Designing a minibinder against Spx

A binder for Spx, a transcriptional regulator from Bacillaceae, faces a surface where nonpolar side chains lie among polar and charged ones. The chemical problem is to displace water from that surface without stranding groups that need a polar partner. All structures here are computed, and every effect on binding is a prediction rather than a measurement.

The target sequence is: MNQWVLYGKRGNPAFDIMKAWMVNNGMPYEGRSIYDVKRADVEQLAALAGDARKLVYPDAFSFSMINPQRQTEKGQISIIQDGNLSQEEIVDKIMDFPSLLITPLLTDGKRLIIGYDLETLVNTFRFVKVKDVTMA

The starting minibinder, 77 residues long, is: SDPDFDDDDDLANFTIEELIEYFEDALYELRNDLAYFEALAAKSGDEIVKGFIALKKKFIKRYEKILAALKRLLAQQ

The two are predicted to dock like this:
């Protein structure tokens, strides 16, 4: 019914693990690079999240674990998380620096799972049988 | 391909030392995530959580093998 779209980047462990999980559970999805996002896509994600800040790493430490070479972007985290930016201003920064987005991001256009939000994953997929992951 | 719209995550251009650092960081993330997931599974027993635990353990082993191989290559230089 709804098509799942999975945003991430090549080589990121969370993205790769989410892909394996989707395949193991027979769930069709379209994979997309965060570097391919359009502004309309980010605006949709922000609306689903209820706050564009939720799409962005919560602190510079967690950002640097994934993006160790991105010093300019690292400086944007506190401006976004601790500042008084409008939603439009936050989206502007994400469009300038897509690596600010938490990965993976999984959506069907109505629901949004940000990273390993396990509560949301469990509630969204409660009745989907989880295949034996040794078959992954 | 060309880097996915910029060069930031193109592992093909990393030196061996940069690859080692990358996989050490990835393992740090994976191990912390695993500890969190295991704590949740202990409370709930949820099958979705258990599925992710199994996958994280599999990827940790894979990345440990890659990291060990990279360290051997560096030592041979």
């Amino acid at each position: 019914m709804n098509q799942w779209v999975l945003y991430g980047k090549r080589g990121n462990p969370a993205f790769d693990i989410m892909k394996a999980w989707m395949v193991n559970n027979g769930m069709p999805y379209e994979g997309r690079s965060i570097y391919d996002v359009k502004r309309a896509d980010v605006e949709q994600l922000a609306a689903l999240a209820g706050d564009a800040r939720k799409l962005v790493y919560p602190d510079a430490f967690s950002f640097s674990m994934i993006n160790p070479q991105r010093q300019t972007e690292k400086g944007q985290i506190s401006i976004i998380q601790d500042g008084n930016l409008s939603q439009e201003e936050i989206v502007d920064k994400i469009m300038d620096f897509p690596s600010l987005l938490i990965t993976p991001l999984l959506t069907d256009g109505k629901r949004l799972i940000i990273g390993y939000d396990l509560e949301t994953l469990v509630n969204t997929f409660r009745f989907v049988k989880v295949k034996d992951v040794t078959m992954a | 391909s060309d880097p996915d719209f910029d060069d930031d995550d193109d592992l093909a251009n990393f030196t061996i030392e940069e690859l080692i650092e990358y996989f050490e960081d990835a393992l740090y993330e994976l191990r912390n995530d695993l500890a969190y997931f295991e704590a949740l599974a202990a409370k709930s027993g949820d099958e979705i959580v258990k599925g992710f635990i199994a996958l994280k353990k599999k990827f940790i082993k894979r990345y440990e093998k890659i990291l060990a191989a990279l360290k051997r290559l560096l030592a041979q230089q």

Each design makes replacements in the binder and is compared with the baseline, the best design up to that point. The first baseline is the starting sequence, which cannot be placed reliably on the target.

Design 1. K56Y, in the binder's second helix, is predicted to destabilize the complex. An aromatic ring replaces a flexible cation, but neither version docks convincingly, so contacts offer no explanation. The baseline stays.

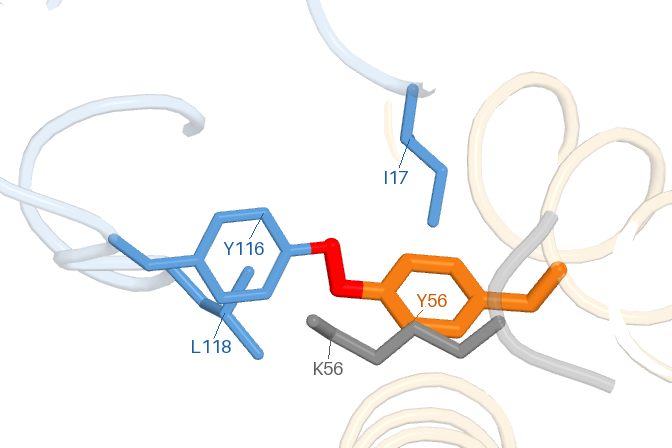
K56Y near target Ile17, Tyr116 and Leu118, with the old side chain gray, the new one orange and target residues blue. These views use one predicted model apiece and draw its polar contacts as dashes; the discussion ignores those that don't recur across predictions.

Design 2. With D9E in the N-terminal loop and Y63R in the second helix, computed binding goes down. One replacement lengthens an acid and the other exchanges a ring for a cation. The binding mode remains uncertain and the cause unknown, and the pair is dropped.

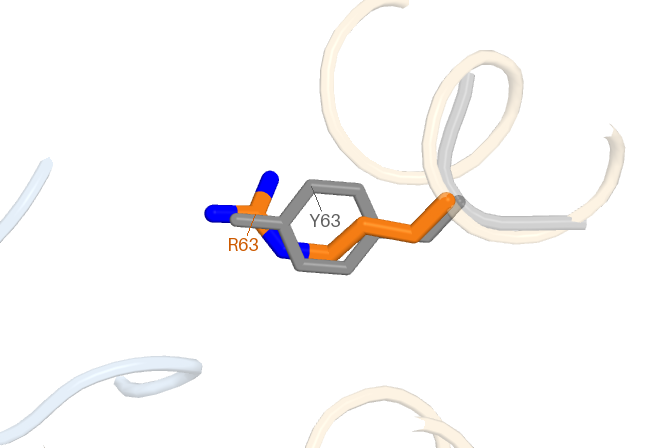
Y63R, with no target residue close enough to draw.

Design 3. Combining D7E in the loop with E29H in the first helix also lowers computed binding. There is still no dependable model from which to judge the longer acid or the new imidazole. The starting sequence remains the baseline.

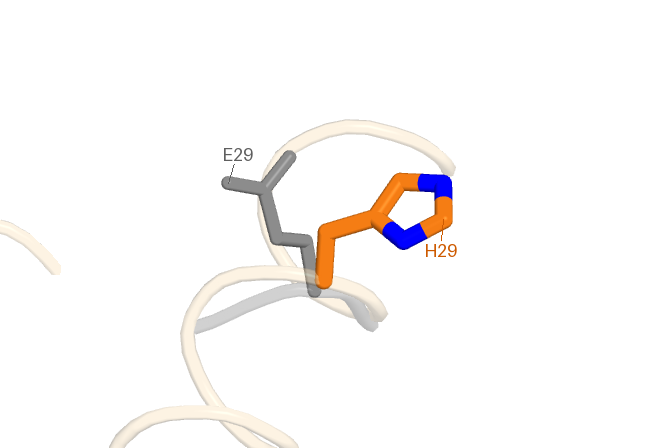
E29H, with no target residue within drawing range.

Design 4. D9E together with K56A is predicted to stabilize the complex. A credible arrangement now emerges: binder Glu9 forms a salt bridge with target Arg70, and Ala56 grazes target Ile17. A small side chain may fit position 56 better than lysine or tyrosine, although neither replacement is tested alone. Both enter the baseline.

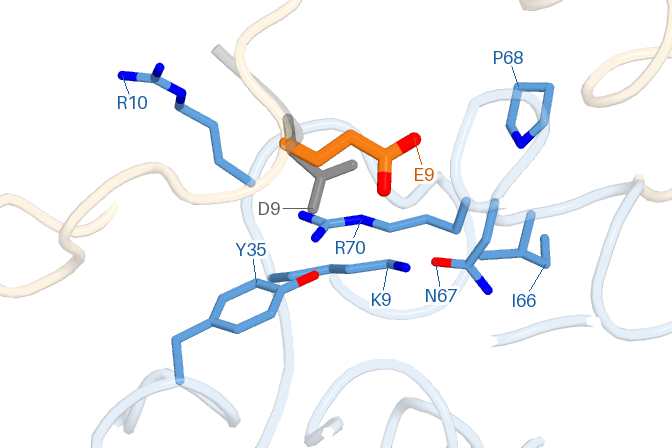
D9E with target Lys9, Arg10, Tyr35 and Arg70 among the surrounding residues.

Design 5. Computed binding falls with F14S and A26F. In the baseline, the binder's loop residue Phe14 rests against target Gln69, while Ala26 in the first helix brushes target Pro13 and Met65. The new design has no reliable placement. Losing one ring or crowding in another could be responsible, and neither replacement is kept.

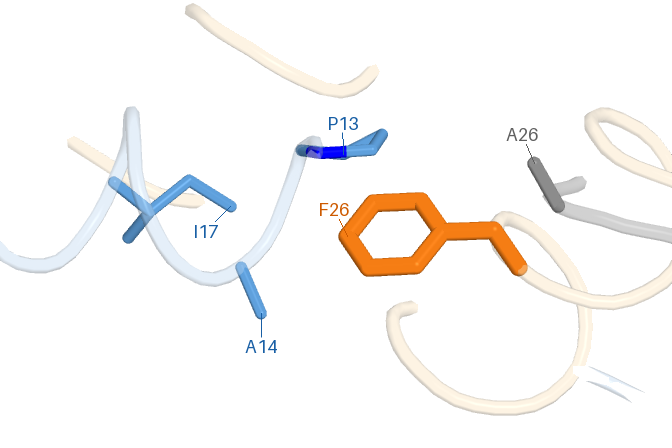
A26F beside target Pro13, Ala14 and Ile17.

Design 6. G51Q, in the second helix, is predicted to stabilize the complex greatly. Binder Gly51 makes no lasting contact, whereas glutamine lies against target Trp21 and hydrogen-bonds to it. Its methylenes and amide suit a tryptophan, which offers both a nonpolar face and a polar NH. Replacing glycine may also steady the helix. Gln51 is carried forward.

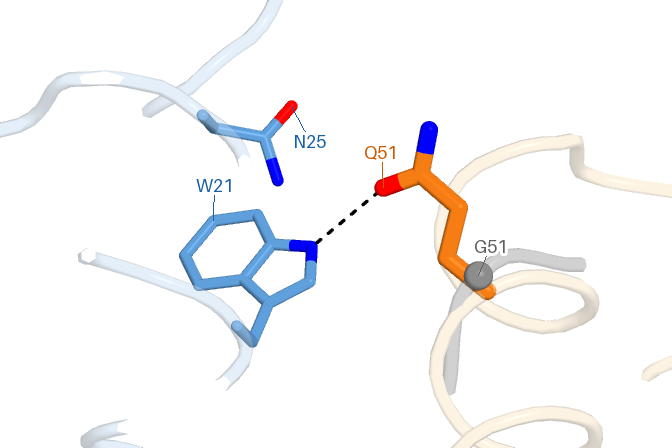
G51Q with target Trp21 and Asn25.

Design 7. The first-helix pair E29H and D33L raises computed binding. Binder His29 keeps the glutamate's contacts with target Pro13 and Ile66. Leu33 touches target Tyr116, as the aspartate does, and also reaches Ala14. Nearby, binder Leu30 gains target Ile17 and binder Asn32 gains target Met65. Removing acids from this nonpolar surface plausibly makes it cheaper to bury, though the credit cannot be divided. Both replacements join the baseline.

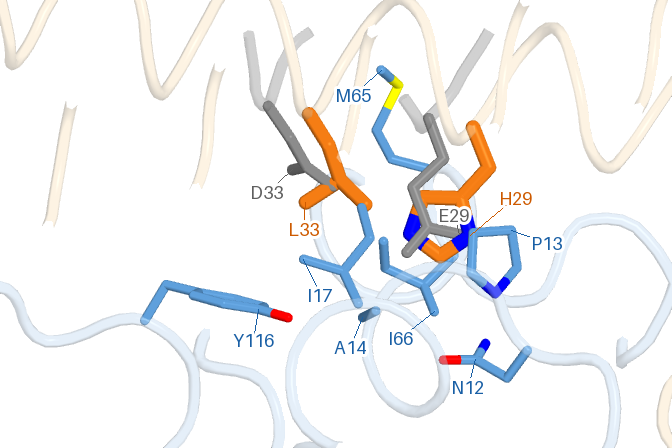
E29H and D33L among target Pro13, Ala14, Ile17, Met65, Ile66 and Tyr116.

Design 8. F37L, in the first helix, sends computed binding sharply down. Binder Phe37 lies against target Tyr116, but leucine meets Leu118 instead. Binder Leu30 also loses target Ile17, and binder Leu33 loses target Ala14. Nonpolar character alone seems insufficient here, and the broad ring may help seat the helix. Phe37 stays.

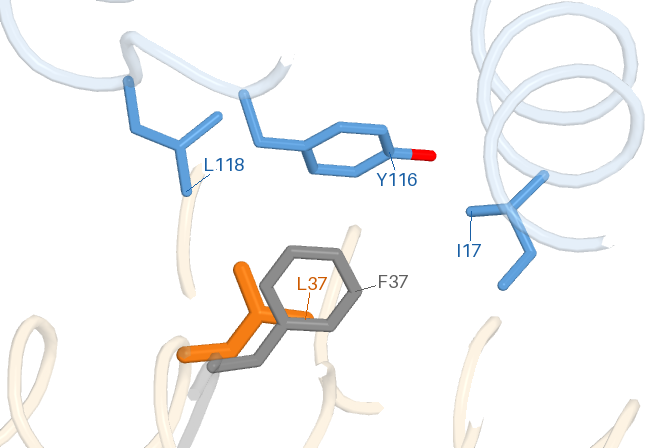
F37L near target Ile17, Tyr116 and Leu118.

Design 9. E9S leaves computed binding essentially unchanged. Binder Glu9 no longer holds its salt bridge in this baseline, and serine finds no partner either. The binder shifts, and its Asp7 leaves target Lys9 and Tyr35 at no apparent cost, suggesting that these loop contacts matter little. Glu9 is retained.

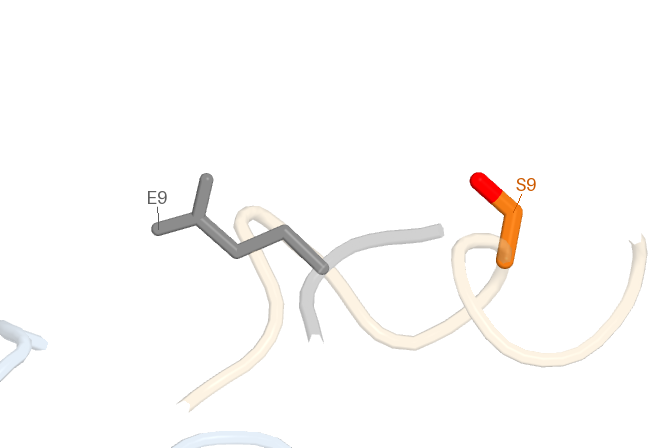
E9S, with no target residue near enough to show.

Design 10. F5N in the loop and L30W in the first helix are predicted to destabilize the complex severely. Binder position 5 only skims target Arg70 before and after. Trp30 keeps leucine's contacts with target Pro13 and Ile17 and adds Asp16. Binder Asp7 gains a hydrogen bond to target Ser33, and binder Leu33 reaches target Ile17. However, binder Tyr22 loses its hydrogen bond to the target's Gly11 backbone, and binder Ile48 parts from target Phe125. The bulky indole may disturb the fit, but its effect is not isolated. The pair is discarded.

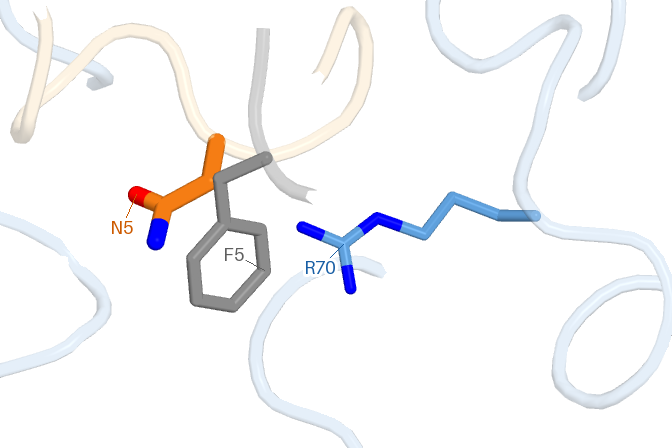
F5N beside target Arg70.

Design 11. D6L has no appreciable effect on computed binding. The loop aspartate has no consistent partner, and leucine only brushes target Gly11. As the binder shifts, its Asp2 takes over from Asp7 at target Lys9 and Tyr35. Binder Tyr22 again loses its hydrogen bond, so that loss alone probably does not explain design 10. The baseline stands.

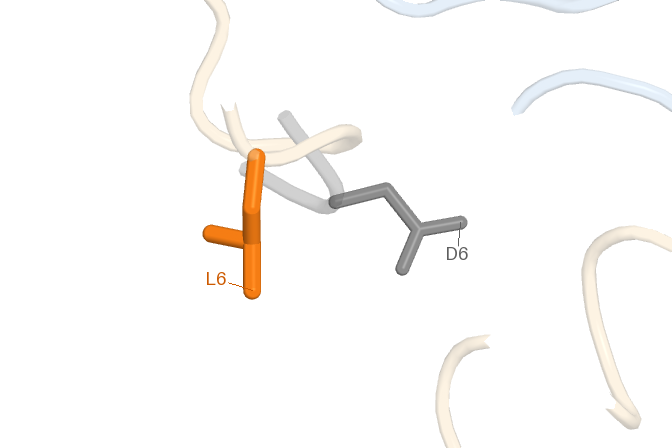
D6L, with no target residue in range.

Design 12. With D4A and D6Q, predicted stability stays about level. Neither loop position engages the target persistently before or after, which may explain why their charges are dispensable. Neither replacement is adopted.

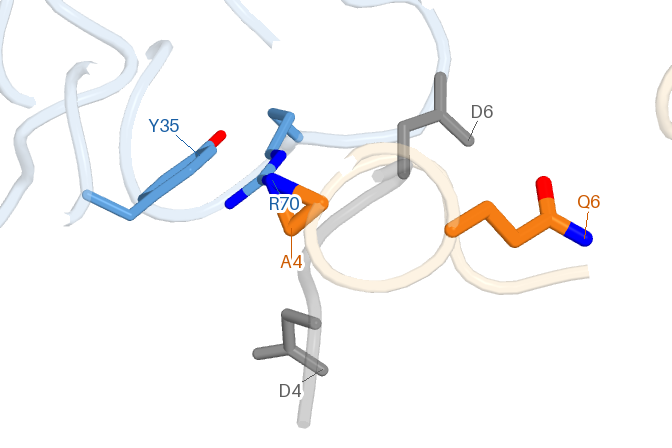
D4A and D6Q with target Tyr35 and Arg70.

Design 13. F5D is roughly neutral for computed binding. Binder Phe5 has only a glancing contact with target Arg70, and the aspartate sits near the like charge of target Asp36, where water may screen the repulsion. This tolerance points toward Trp30 as the likelier problem in design 10. Phe5 remains.

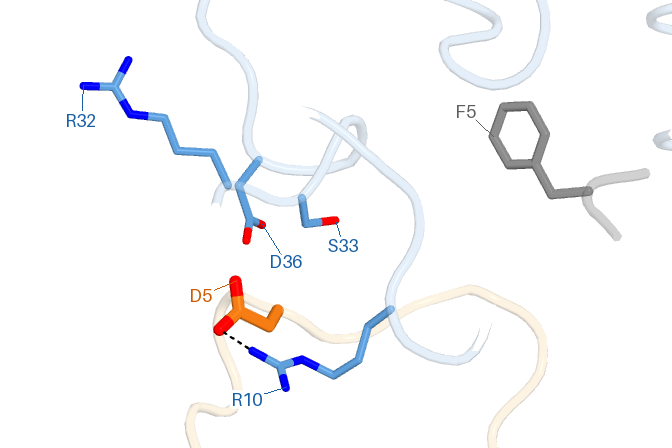
F5D near target Arg10, Arg32, Ser33 and Asp36.

Design 14. E21M in the first helix and F52D in the second cause a steep drop in computed binding. Binder Glu21 scarcely reaches target Gln69, but Phe52 nestles among target Ile17, Met18, Trp21, Tyr116 and Leu121. The new design no longer docks reliably. A carboxylate in that nonpolar pocket is the probable cause, though Met21 could contribute. Both replacements are dropped.

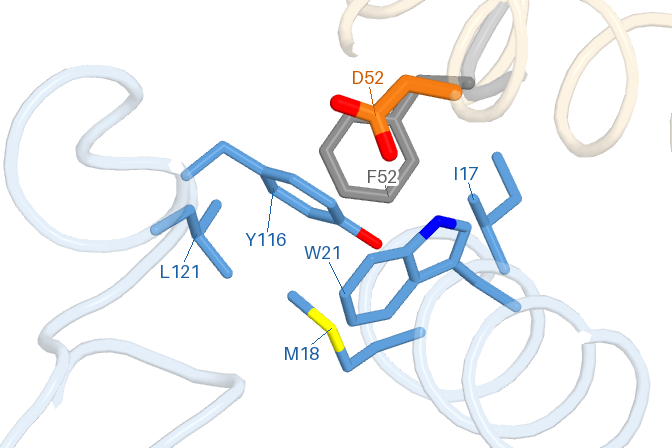
F52D, overlaid on the baseline's pose, with target Ile17, Met18, Trp21, Tyr116 and Leu121.

Design 15. L40H, in the first helix, is predicted to stabilize the complex. Histidine preserves leucine's contact with target Leu118, which binder Tyr36 now touches too. Binder Gln51 adds a hydrogen bond to target Asn25, while binder Asp7 releases target Lys9 and Tyr35. A polar ring may suit this spot near target Glu119, although the gain could be indirect. His40 enters the baseline.

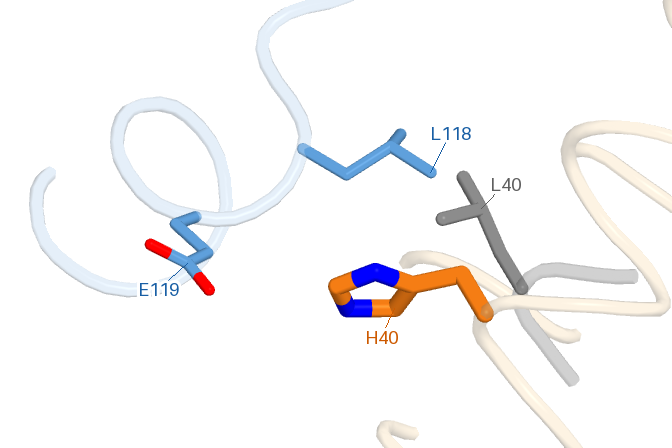
L40H beside target Leu118 and Glu119.

Design 16. Computed binding hardly moves with D7E and Y63R. Binder position 7 remains unengaged. Arg63 exchanges tyrosine's faint contacts with target Gly11 and Asp16 for a salt bridge to Asp16. The cost of desolvating the charges may cancel their attraction. The baseline is unchanged.

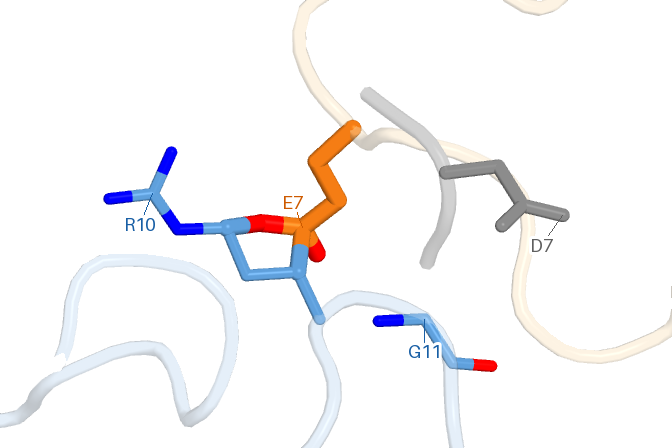
D7E with target Arg10 and Gly11.

Design 17. A26S and K65R make little difference to predicted stability. Binder Ser26 sits more snugly against target Pro13 than alanine does, while position 65 in the second helix has no regular partner with either cation. These conservative replacements are not kept.

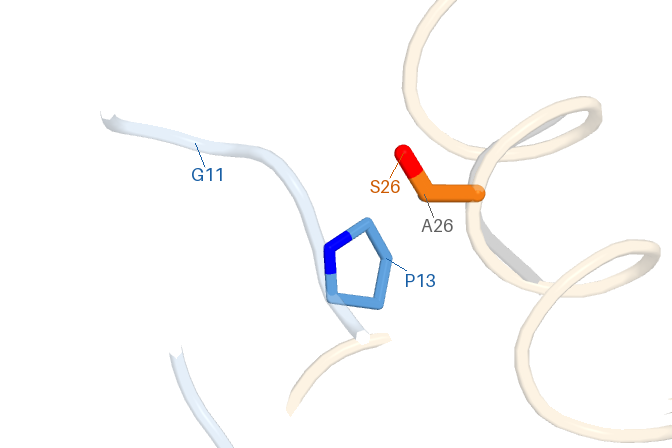
A26S beside target Gly11 and Pro13.

Design 18. F14Y with A26S likewise leaves computed binding about where it is. Binder position 14 stays clear of the target, and Ser26, like alanine, only grazes target Pro13. A new contact between binder Tyr28 and target Met65 brings no evident benefit. Position 26 appears to accept either small side chain, and the baseline holds.

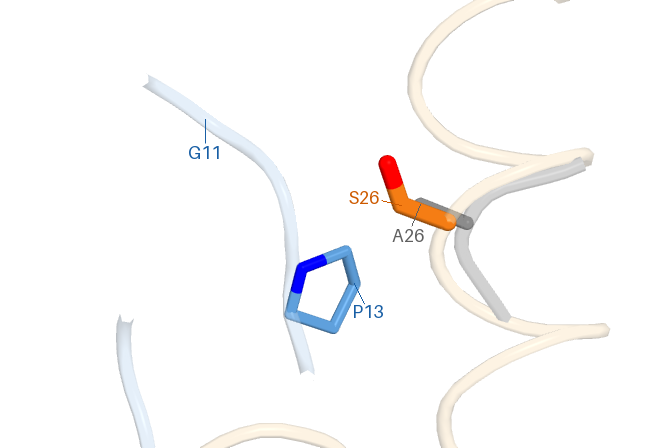
A26S with target Gly11 and Pro13.

Design 19. F52K is predicted to destabilize the complex profoundly. Binder Phe52 is surrounded by target Met18, Trp21, Tyr116, Leu118 and Leu121, and with lysine no credible arrangement survives. This lone replacement isolates the position. Together with design 14, it suggests that the pocket needs the nonpolar ring and accepts neither charge. Phe52 stays.

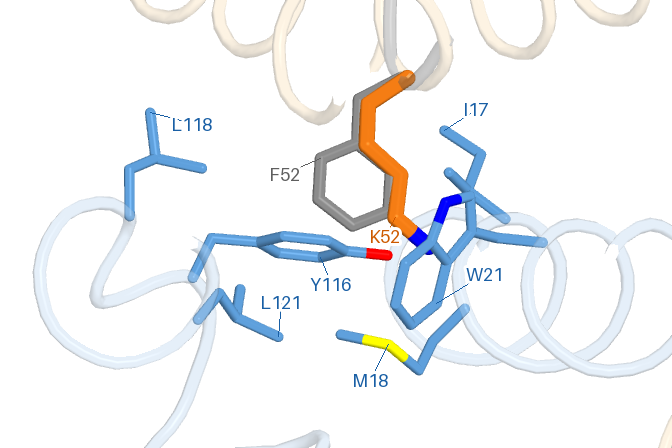
F52K, overlaid on the baseline's pose, with target Ile17, Met18, Trp21, Tyr116, Leu118 and Leu121.

The best overall is design 15, which carries D9E, E29H, D33L, L40H, G51Q and K56A. Its computed binding is far above that of the start, and its interface is modelled with confidence.

Its sequence is: SDPDFDDDEDLANFTIEELIEYFEDALYHLRNLLAYFEAHAAKSGDEIVKQFIALAKKFIKRYEKILAALKRLLAQQ

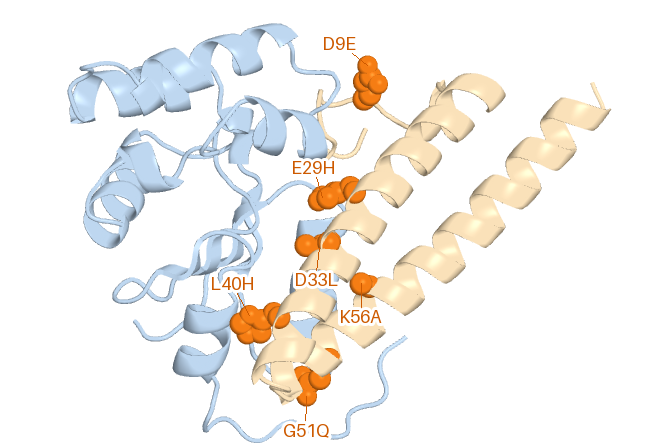
The final complex, with the target pale blue, the binder pale orange and side chains that differ from the start as orange spheres.

The predictions favor a binder whose two helices cover the nonpolar surface around target Ile17, Trp21, Tyr116 and Leu118. Phenylalanines at binder positions 52 and 37 appear central, the first filling the pocket and the second lying against target Tyr116 and Leu118. Position 51 favors glutamine, which hydrogen-bonds to target Trp21 and Asn25, and position 40 favors histidine over leucine. His29 with Leu33, and Ala56, are supported only by paired replacements. Binder Tyr36, Ile48, Val49, Leu55 and Phe59 extend the modelled contact surface but remain untested.

The predictions argue against charge at binder position 52, leucine at 37 and, less certainly, bulky rings at 26, 30 and 56. Once the helices are seated, varying the acidic N-terminal loop or adding a peripheral salt bridge brings little computed benefit.